Nanobody binder designs against a bacterial GYD family protein

Target, the GYD family protein: MPTFVLMTRLRPESLHDAHGRRAMGKGWLKKVQGLCPDVKWIAHYAILGPYDFMDIYDAPDVETAHRVSLISRSEGAVTAESWQALPYDRFLRLLEEVQP

Starting nanobody, numbered sequentially along the chain: DVQLVESGGGLVQAGGSLRVSCAASGRTSYILVVGWFRQAPGKEREFVAAIELMFDDTYYADSVKGRFTISRDSAKNTVYLQMNSLKPEDTAVYYCAASENMDEDTLKKPEGYEYWGQGTQVTVSS

The predicted pose of the binder on its target:
């Protein structure tokens, strides 16, 4: 399955309360599992930068990744971008294939 | 596939402490929940504790709250159950279980888990 990196930004007001933040995270995960049963989560990080969260997941296709981003936005994300990612060894094989 | 191996079981006197470990190997990147169950002779397998790995939420059976602590070491891909103030009624085979799905309604039930270890015996003498 293709791998995606979900980059999420929330409004600052959504980060005031740890208990509420935890409940929203659980609600989001439940919704994604229900609506996108083929998604497999690999990692979840709070990060320092222009985004608040980074989530690594596998999904069968681009439409599923799009649904994940839509669900994240419906659950309060201002920004929810899914970046397709390749394992480094597959990236190197692609480089070889485009060499004359 | 996922393989789970429990270790750290043994014989301990009442009031003592023991730490059991669950080491996961194989295709473990999708695991979201690790649980501990136990089974005494002639009894059904019962829930002890679980940890949800995405948000680090922990769950305990009422009979072990305040005495048992579940934790993890992501660097070693290992989940621990620290058992303090052990009682003879804690005597059982302890099983590690894992799931790729998180569901608060089923994480306390054996049916909520896809992968199981072989178990480790914990015996608490009076």
């Amino acid at each position: 399955m293709p791998t995606f990196v979900l980059m999420t930004r929330l409004r600052p007001e959504s980060l005031h309360d740890a208990h509420g933040r935890r409940a929203m995270g659980k609600g989001w995960l439940k919704k994604v599992q229900g609506l996108c049963p083929d998604v497999k989560w690999i990692a979840h990080y709070a990060i320092l930068g222009p985004y608040d969260f980074m989530d690594i997941y596998d999904a069968p296709d681009v439409e599923t990744a799009h649904r994940v981003s839509l669900i994240s936005r419906s659950e309060g994300a201002v920004t929810a971008e899914s970046w397709q990612a390749l394992p480094y060894d597959r990236f190197l094989r692609l480089l070889e294939e485009v060499q004359p | 596939d996922v393989q789970l191996v429990e270790s750290g079981g043994g014989l301990v006197q009442a009031g003592g402490s023991l730490r059991v470990s669950c080491a996961a190997s194989g295709r473990t990147s999708y695991i979201l929940v690790v649980g501990w169950f136990r089974q005494a002779p002639g009894k059904e397998r019962e829930f002890v504790a679980a940890i949800e790995l995405m948000f680090d939420d922990t769950y305990y059976a009422d009979s072990v709250k305040g005495r048992f602590t579940i934790s993890r070491d992501s660097a070693k891909n290992t989940v621990y159950l620290q058992m303090n103030s052990l009682k003879p009624e804690d005597t059982a085979v302890y099983y590690c279980a894992a799931s790729e799905n998180m569901d608060e309604d089923t994480l306390k039930k054996p049916e909520g888990y896809e992968y199981w270890g072989q178990g480790t015996q914990v015996t608490v003498s009076s």

All structures and outcomes here come from computational prediction, not from an assay.

E100R renders the binder far weaker in predicted binding than the starting sequence. In the starting complex, E100 in the binder's CDR3 forms a salt bridge with target K40; with arginine there, the binder has no reliable placement on the target. The charge reversal probably turns an attraction to K40 into a repulsion. The starting nanobody remains the parent sequence, the best so far and the base for the next design.

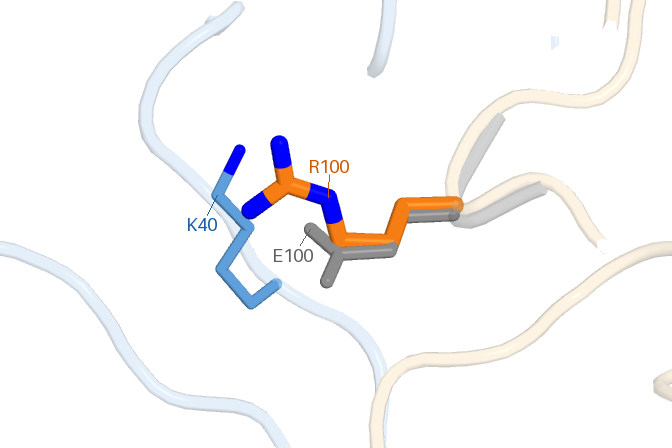
E100R beside target K40, with the old side chain in gray, the new one in orange and the target in blue. Only one of the repeated predictions is pictured each time, with dashes for its possible hydrogen bonds; the text counts only contacts that most of the models share.

With Y30R/F55R, the binder is predicted to rank far below the parent sequence. Binder Y30, in CDR1, lies against target K40, I42 and D58 and hydrogen bonds to D58. Binder F55, in CDR2, covers target G25, L29 and H44 and makes a backbone hydrogen bond to R22. The edited binder finds no dependable pose and is dropped. Arginines plausibly make poor substitutes for rings near the target's positive charges, though either edit could be responsible.

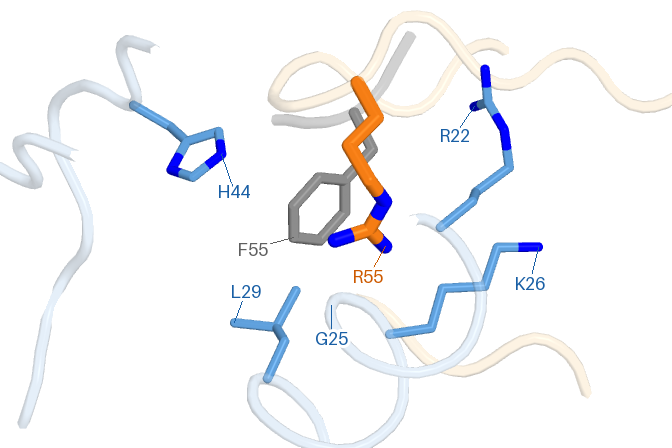
F55R, laid onto the parent's pose, with target R22, G25, K26, L29 and H44.

For S29R/F55L/D56T, the computed result is essentially no change from the parent sequence. Binder S29 in CDR1 only grazes target W41 and I42, whereas R29 rests on I42 and forms a salt bridge with D58. Binder L55 keeps the ring's packing partners, and T56 now supplies the backbone hydrogen bond to target R22. Packing elsewhere grows around binder E52, Y59 and E104 and shrinks around M54 and D57. Gains and losses may cancel, and the edits are not kept.

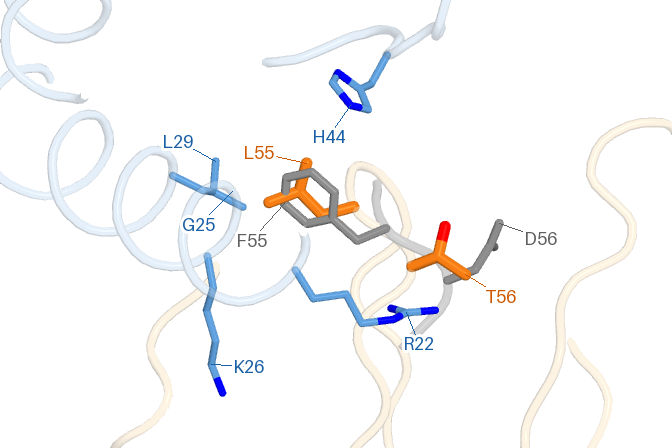
F55L/D56T with target R22, G25, K26, L29 and H44.

Consider M54T/F55E, which is expected to worsen binding greatly. In the parent, binder M54 in CDR2 sits among target W28, L29, W41 and H44, where a helix meets the strands, and F55 packs next to it. No convincing complex emerges after the edits. A short polar residue and an acid probably cannot cover this largely hydrophobic patch, and the parent stands.

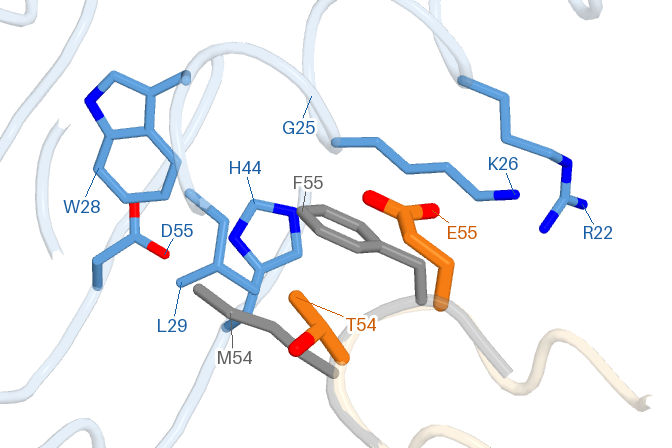
M54T/F55E, laid onto the parent's pose, with target residues including G25, W28, L29 and H44.

The verdict on Y30N/Y59G/N101S is sharply reduced predicted binding. The design removes the binder's Y30 ring and the Y59 side chain in CDR2, which hydrogen bonds to target K26. Binder N101, in CDR3, only brushes target Q33 and K40. The variant cannot be placed with confidence and is discarded. The lost tyrosines seem the likelier cause, but the three effects cannot be separated.

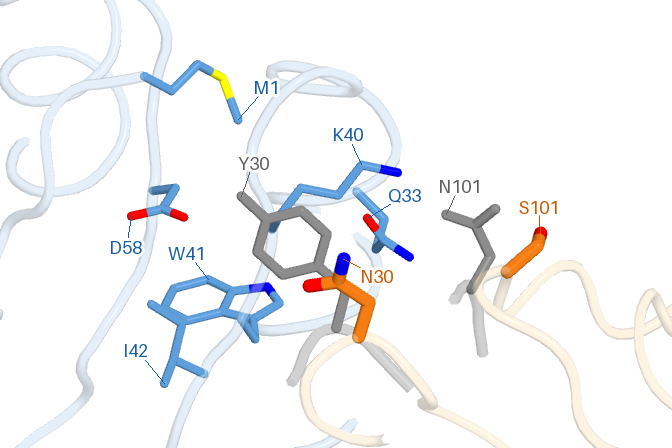
Y30N/N101S with target residues including Q33, K40, I42 and D58.

S29R/F55W makes the binder stronger in predicted binding. Binder R29 again forms a salt bridge with target D58. Binder W55 lies over target G25, K26 and L29, without the phenylalanine's contacts to R22 and H44. Elsewhere, binder E52 and D103 gain salt bridges to target K26 and K30, respectively, and the binder's E100 backbone bonds to target Q33. Since S29R also appears in an earlier neutral design, the gain belongs only to the pair, which becomes part of the parent sequence.

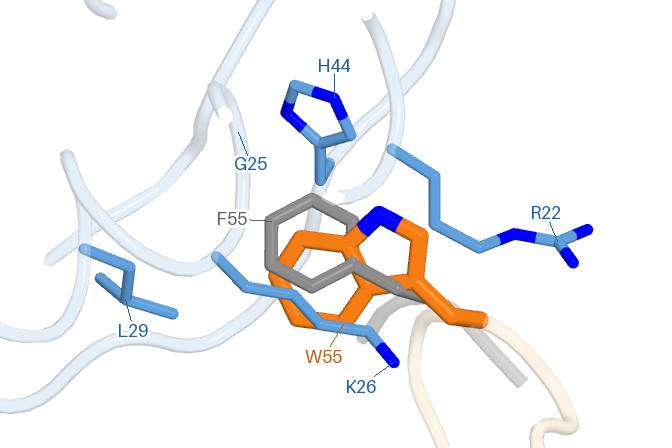
F55W with target R22, G25, K26, L29 and H44.

With E100N/E104D, the binder is predicted to rank alongside the parent sequence. Binder N100 gives up the salt bridge to target K40 but packs against it, and hydrogen bonds to target Q33 and the W41 backbone. Binder E114 pairs with K40 instead, while the shorter D104 in CDR3 loses the bridge to target K26. Such compensation may explain why a neutral residue is tolerated at 100 when arginine is not. Neither edit is kept.

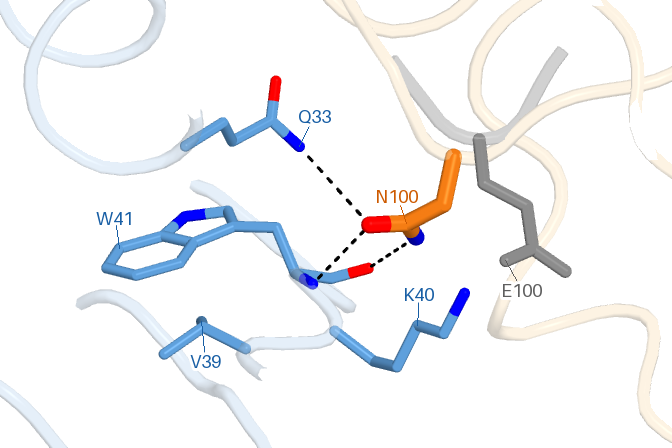
E100N with target Q33, V39, K40 and W41.

For R29A/L32P, the computed result is a large regression from the parent sequence, which is retained. Alanine cannot make binder R29's salt bridge to target D58. Binder L32, in CDR1, only skims target L29, Q33 and W41 in this parent, but proline restricts the backbone and could distort the loop carrying Y30. The design has no trustworthy pose, so both explanations are tentative.

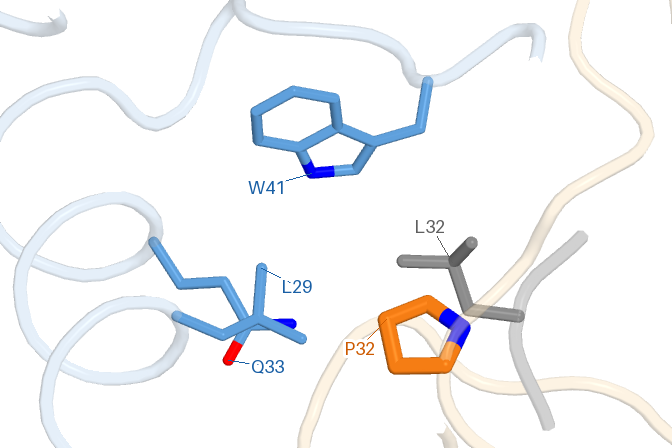
L32P with target L29, Q33 and W41.

Consider Y30F, which is predicted to weaken binding severely. The edit removes only the hydroxyl from the binder tyrosine that rests on target K40, I42 and D58, yet no reliable complex remains. This suggests that the hydrogen bond to target D58 is an anchor and that the ring alone is not enough. Y30 stays.

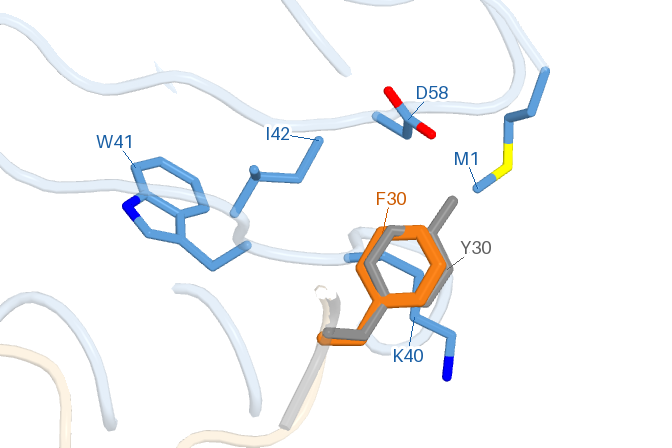
Y30F with target M1, K40, W41, I42 and D58.

The verdict on M54F is improved predicted binding. In this parent, binder M54 touches target L29, W41 and H44; phenylalanine keeps those contacts and extends to I42 and A43. A broad, rigid, nonpolar ring probably fills the patch more completely. Binder R29 also gains a hydrogen bond to target T3, while binder E100 and D103 lose their links to target Q33 and K30. M54F is carried forward.

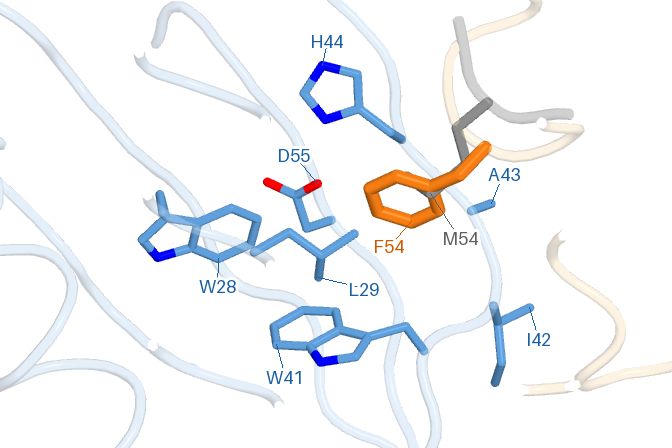
M54F with target residues including L29, W41, I42, A43 and H44.

E52D/W55F/N101R renders the binder more potent in modelled binding. In CDR2, binder D52 loses the glutamate's salt bridge to target K26, and F55 covers the same target residues as W55 does in this parent: G25, K26, W28, L29 and H44. Binder R101, like the asparagine before it, hardly reaches the target. Binder F54 gains contact with target W28, perhaps reflecting a closer fit, but the contacts do not clearly explain the gain. All three edits enter the parent sequence.

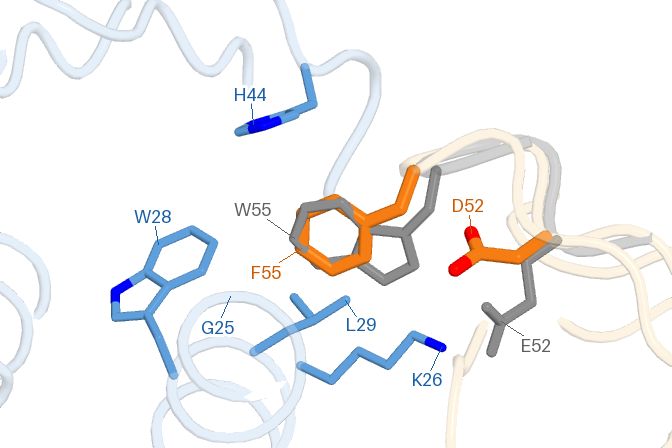
E52D/W55F with target G25, K26, W28, L29 and H44.

With Y30V/F54V, the binder is expected to fall far below the parent sequence, and it no longer has a well-defined placement. Valine cannot supply binder Y30's hydrogen bond to target D58, and it is probably too short to span the target's helix and strands as F54 does. The design is set aside.

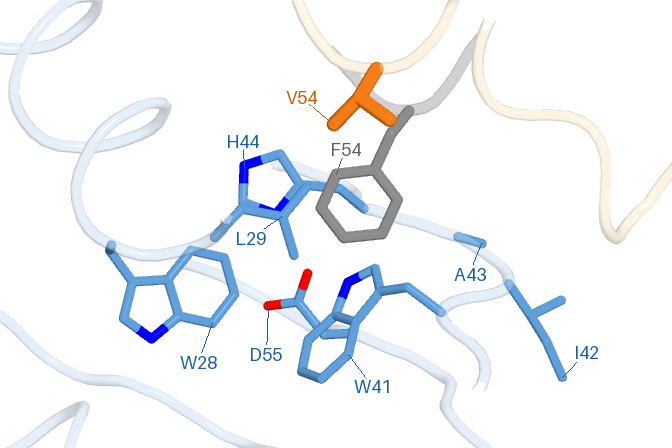
F54V with target residues including W28, L29, W41 and H44.

For D57E/M102F/E104D, predicted binding is about level with the parent sequence. Binder E57, in CDR2, keeps the salt bridges to target R22 and K26, and D104 this time keeps its bridge to K26, though both positions lose packing. Binder F102, in CDR3, reproduces the methionine's contacts with target K26 and L29 and its backbone hydrogen bond to Q33. Binder D103 gains a bridge to target K30 as F55 loses touch with target W28. Preserving charge and hydrophobic character seems sufficient here, and the parent is unchanged.

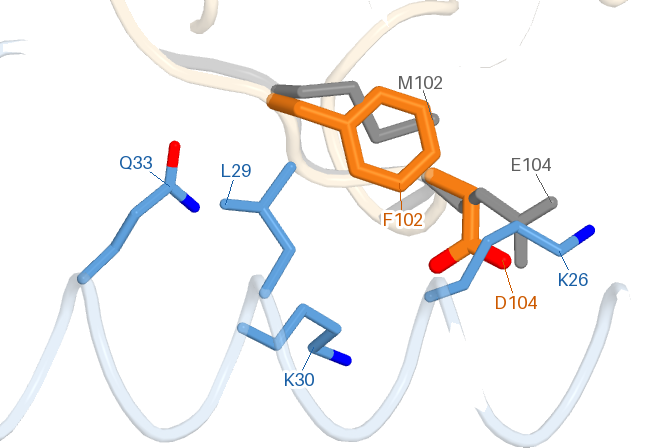
M102F/E104D with target K26, L29, K30 and Q33.

Consider R29E/F54R/D57E, which greatly worsens computed binding. Binder E29 loses the arginine's bonds to target T3 and D58 and may be repelled by that aspartate. Binder R54 bonds to target H44 and D55 but gives up the ring's packing against W28, L29, W41, I42 and A43. Binder E57 keeps a salt bridge only to target K26. As D57E is tolerated in the previous design, the other two edits are the likelier causes. None is kept.

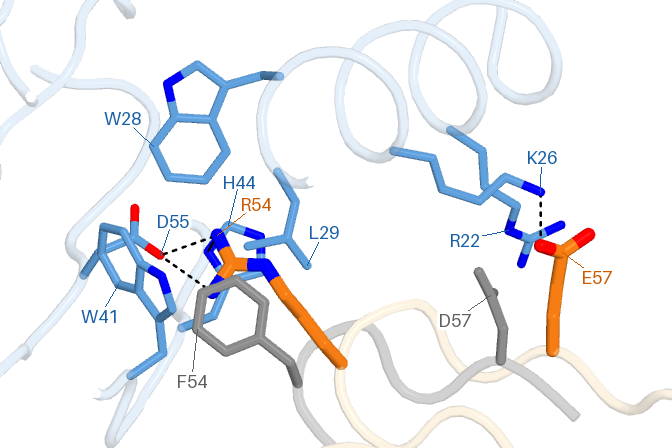
F54R/D57E with target residues including R22, K26, H44 and D55.

The verdict on F54Q is reduced predicted binding. The binder's glutamine hydrogen bonds to the backbone of target I42 and H44, but of the ring's packing partners it retains only A43. Among other shifts, binder R29 loses target T3 and I42, and binder D57 loses its bridge to target R22. The new polar bonds apparently do not repay the lost hydrophobic contact, so F54 stays.

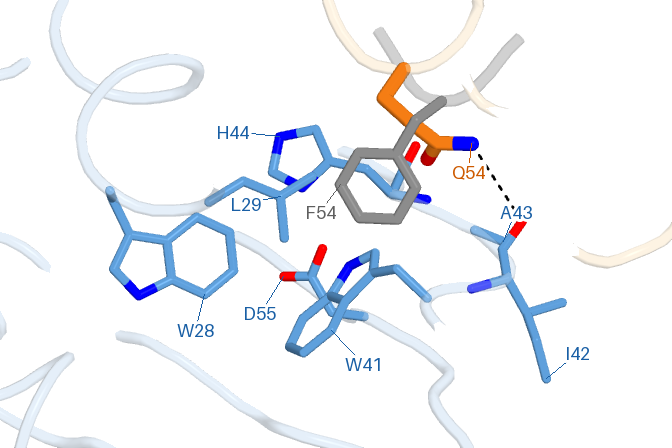
F54Q with target residues including W41, I42, A43 and H44.

R29Y/L32V/F54Y leaves the binder far weaker in predicted binding. Binder Y29 still rests on target I42 but lacks the bonds to T3 and D58, and V32 only grazes target W41, against which leucine packs. Binder Y54 keeps the ring's contacts except target W28 and adds hydrogen bonds to target D55 and the A43 backbone. Burying a hydroxyl may be costly, but the CDR1 losses could equally explain the result. The edits are not adopted.

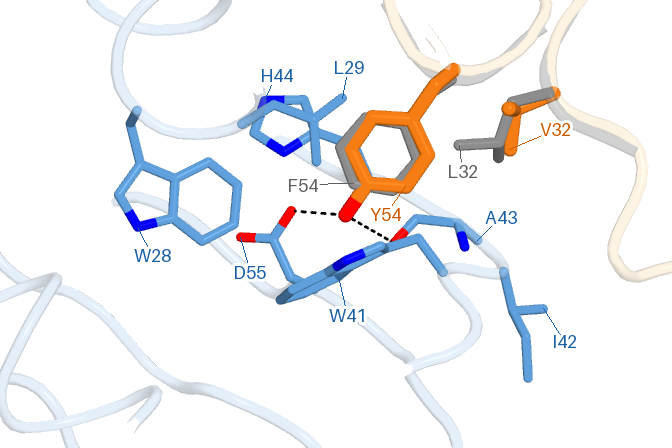
L32V/F54Y with target residues including W28, W41, A43 and D55.

The best design overall carries S29R/E52D/M54F/N101R, with position 55 back at phenylalanine. It is predicted to bind far better than the starting nanobody, and its interface is modelled with confidence.

Final sequence: DVQLVESGGGLVQAGGSLRVSCAASGRTRYILVVGWFRQAPGKEREFVAAIDLFFDDTYYADSVKGRFTISRDSAKNTVYLQMNSLKPEDTAVYYCAASERMDEDTLKKPEGYEYWGQGTQVTVSS

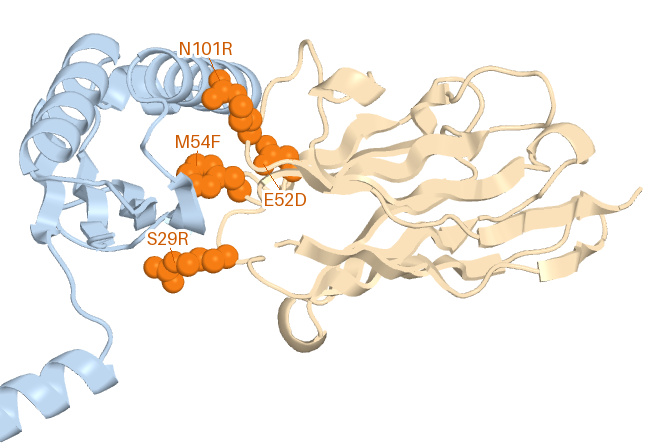
The final complex, with the target in pale blue, the binder in pale orange and side chains that differ from the start as orange spheres.

Against this target, the predictions favor a hydrophobic center in CDR2, with binder F54 and F55 covering the patch around target W28, L29, W41 and H44. At 54, single edits place phenylalanine above both methionine and glutamine. Position 55 appears more permissive, accepting leucine or tryptophan alongside other edits. In CDR1 they favor Y30 with its hydroxyl intact and, less certainly, R29, both engaging target D58, while binder L32 rests on target W41.

Around that center, the predictions favor acidic side chains facing the target's positive charges: binder D57 with target R22 and K26, E100 with K40, E104 with K26, and D105 with K30. Binder Y59 adds a hydrogen bond to target K26, and a large nonpolar residue at 102 covers target K26 and L29. The changes to avoid are arginine at 100, any loss of Y30 and, judging mostly from combined edits, small, polar or charged residues at 54 and 55. New hydrogen bonds or salt bridges from position 54 do not make up for lost packing in any of these predictions.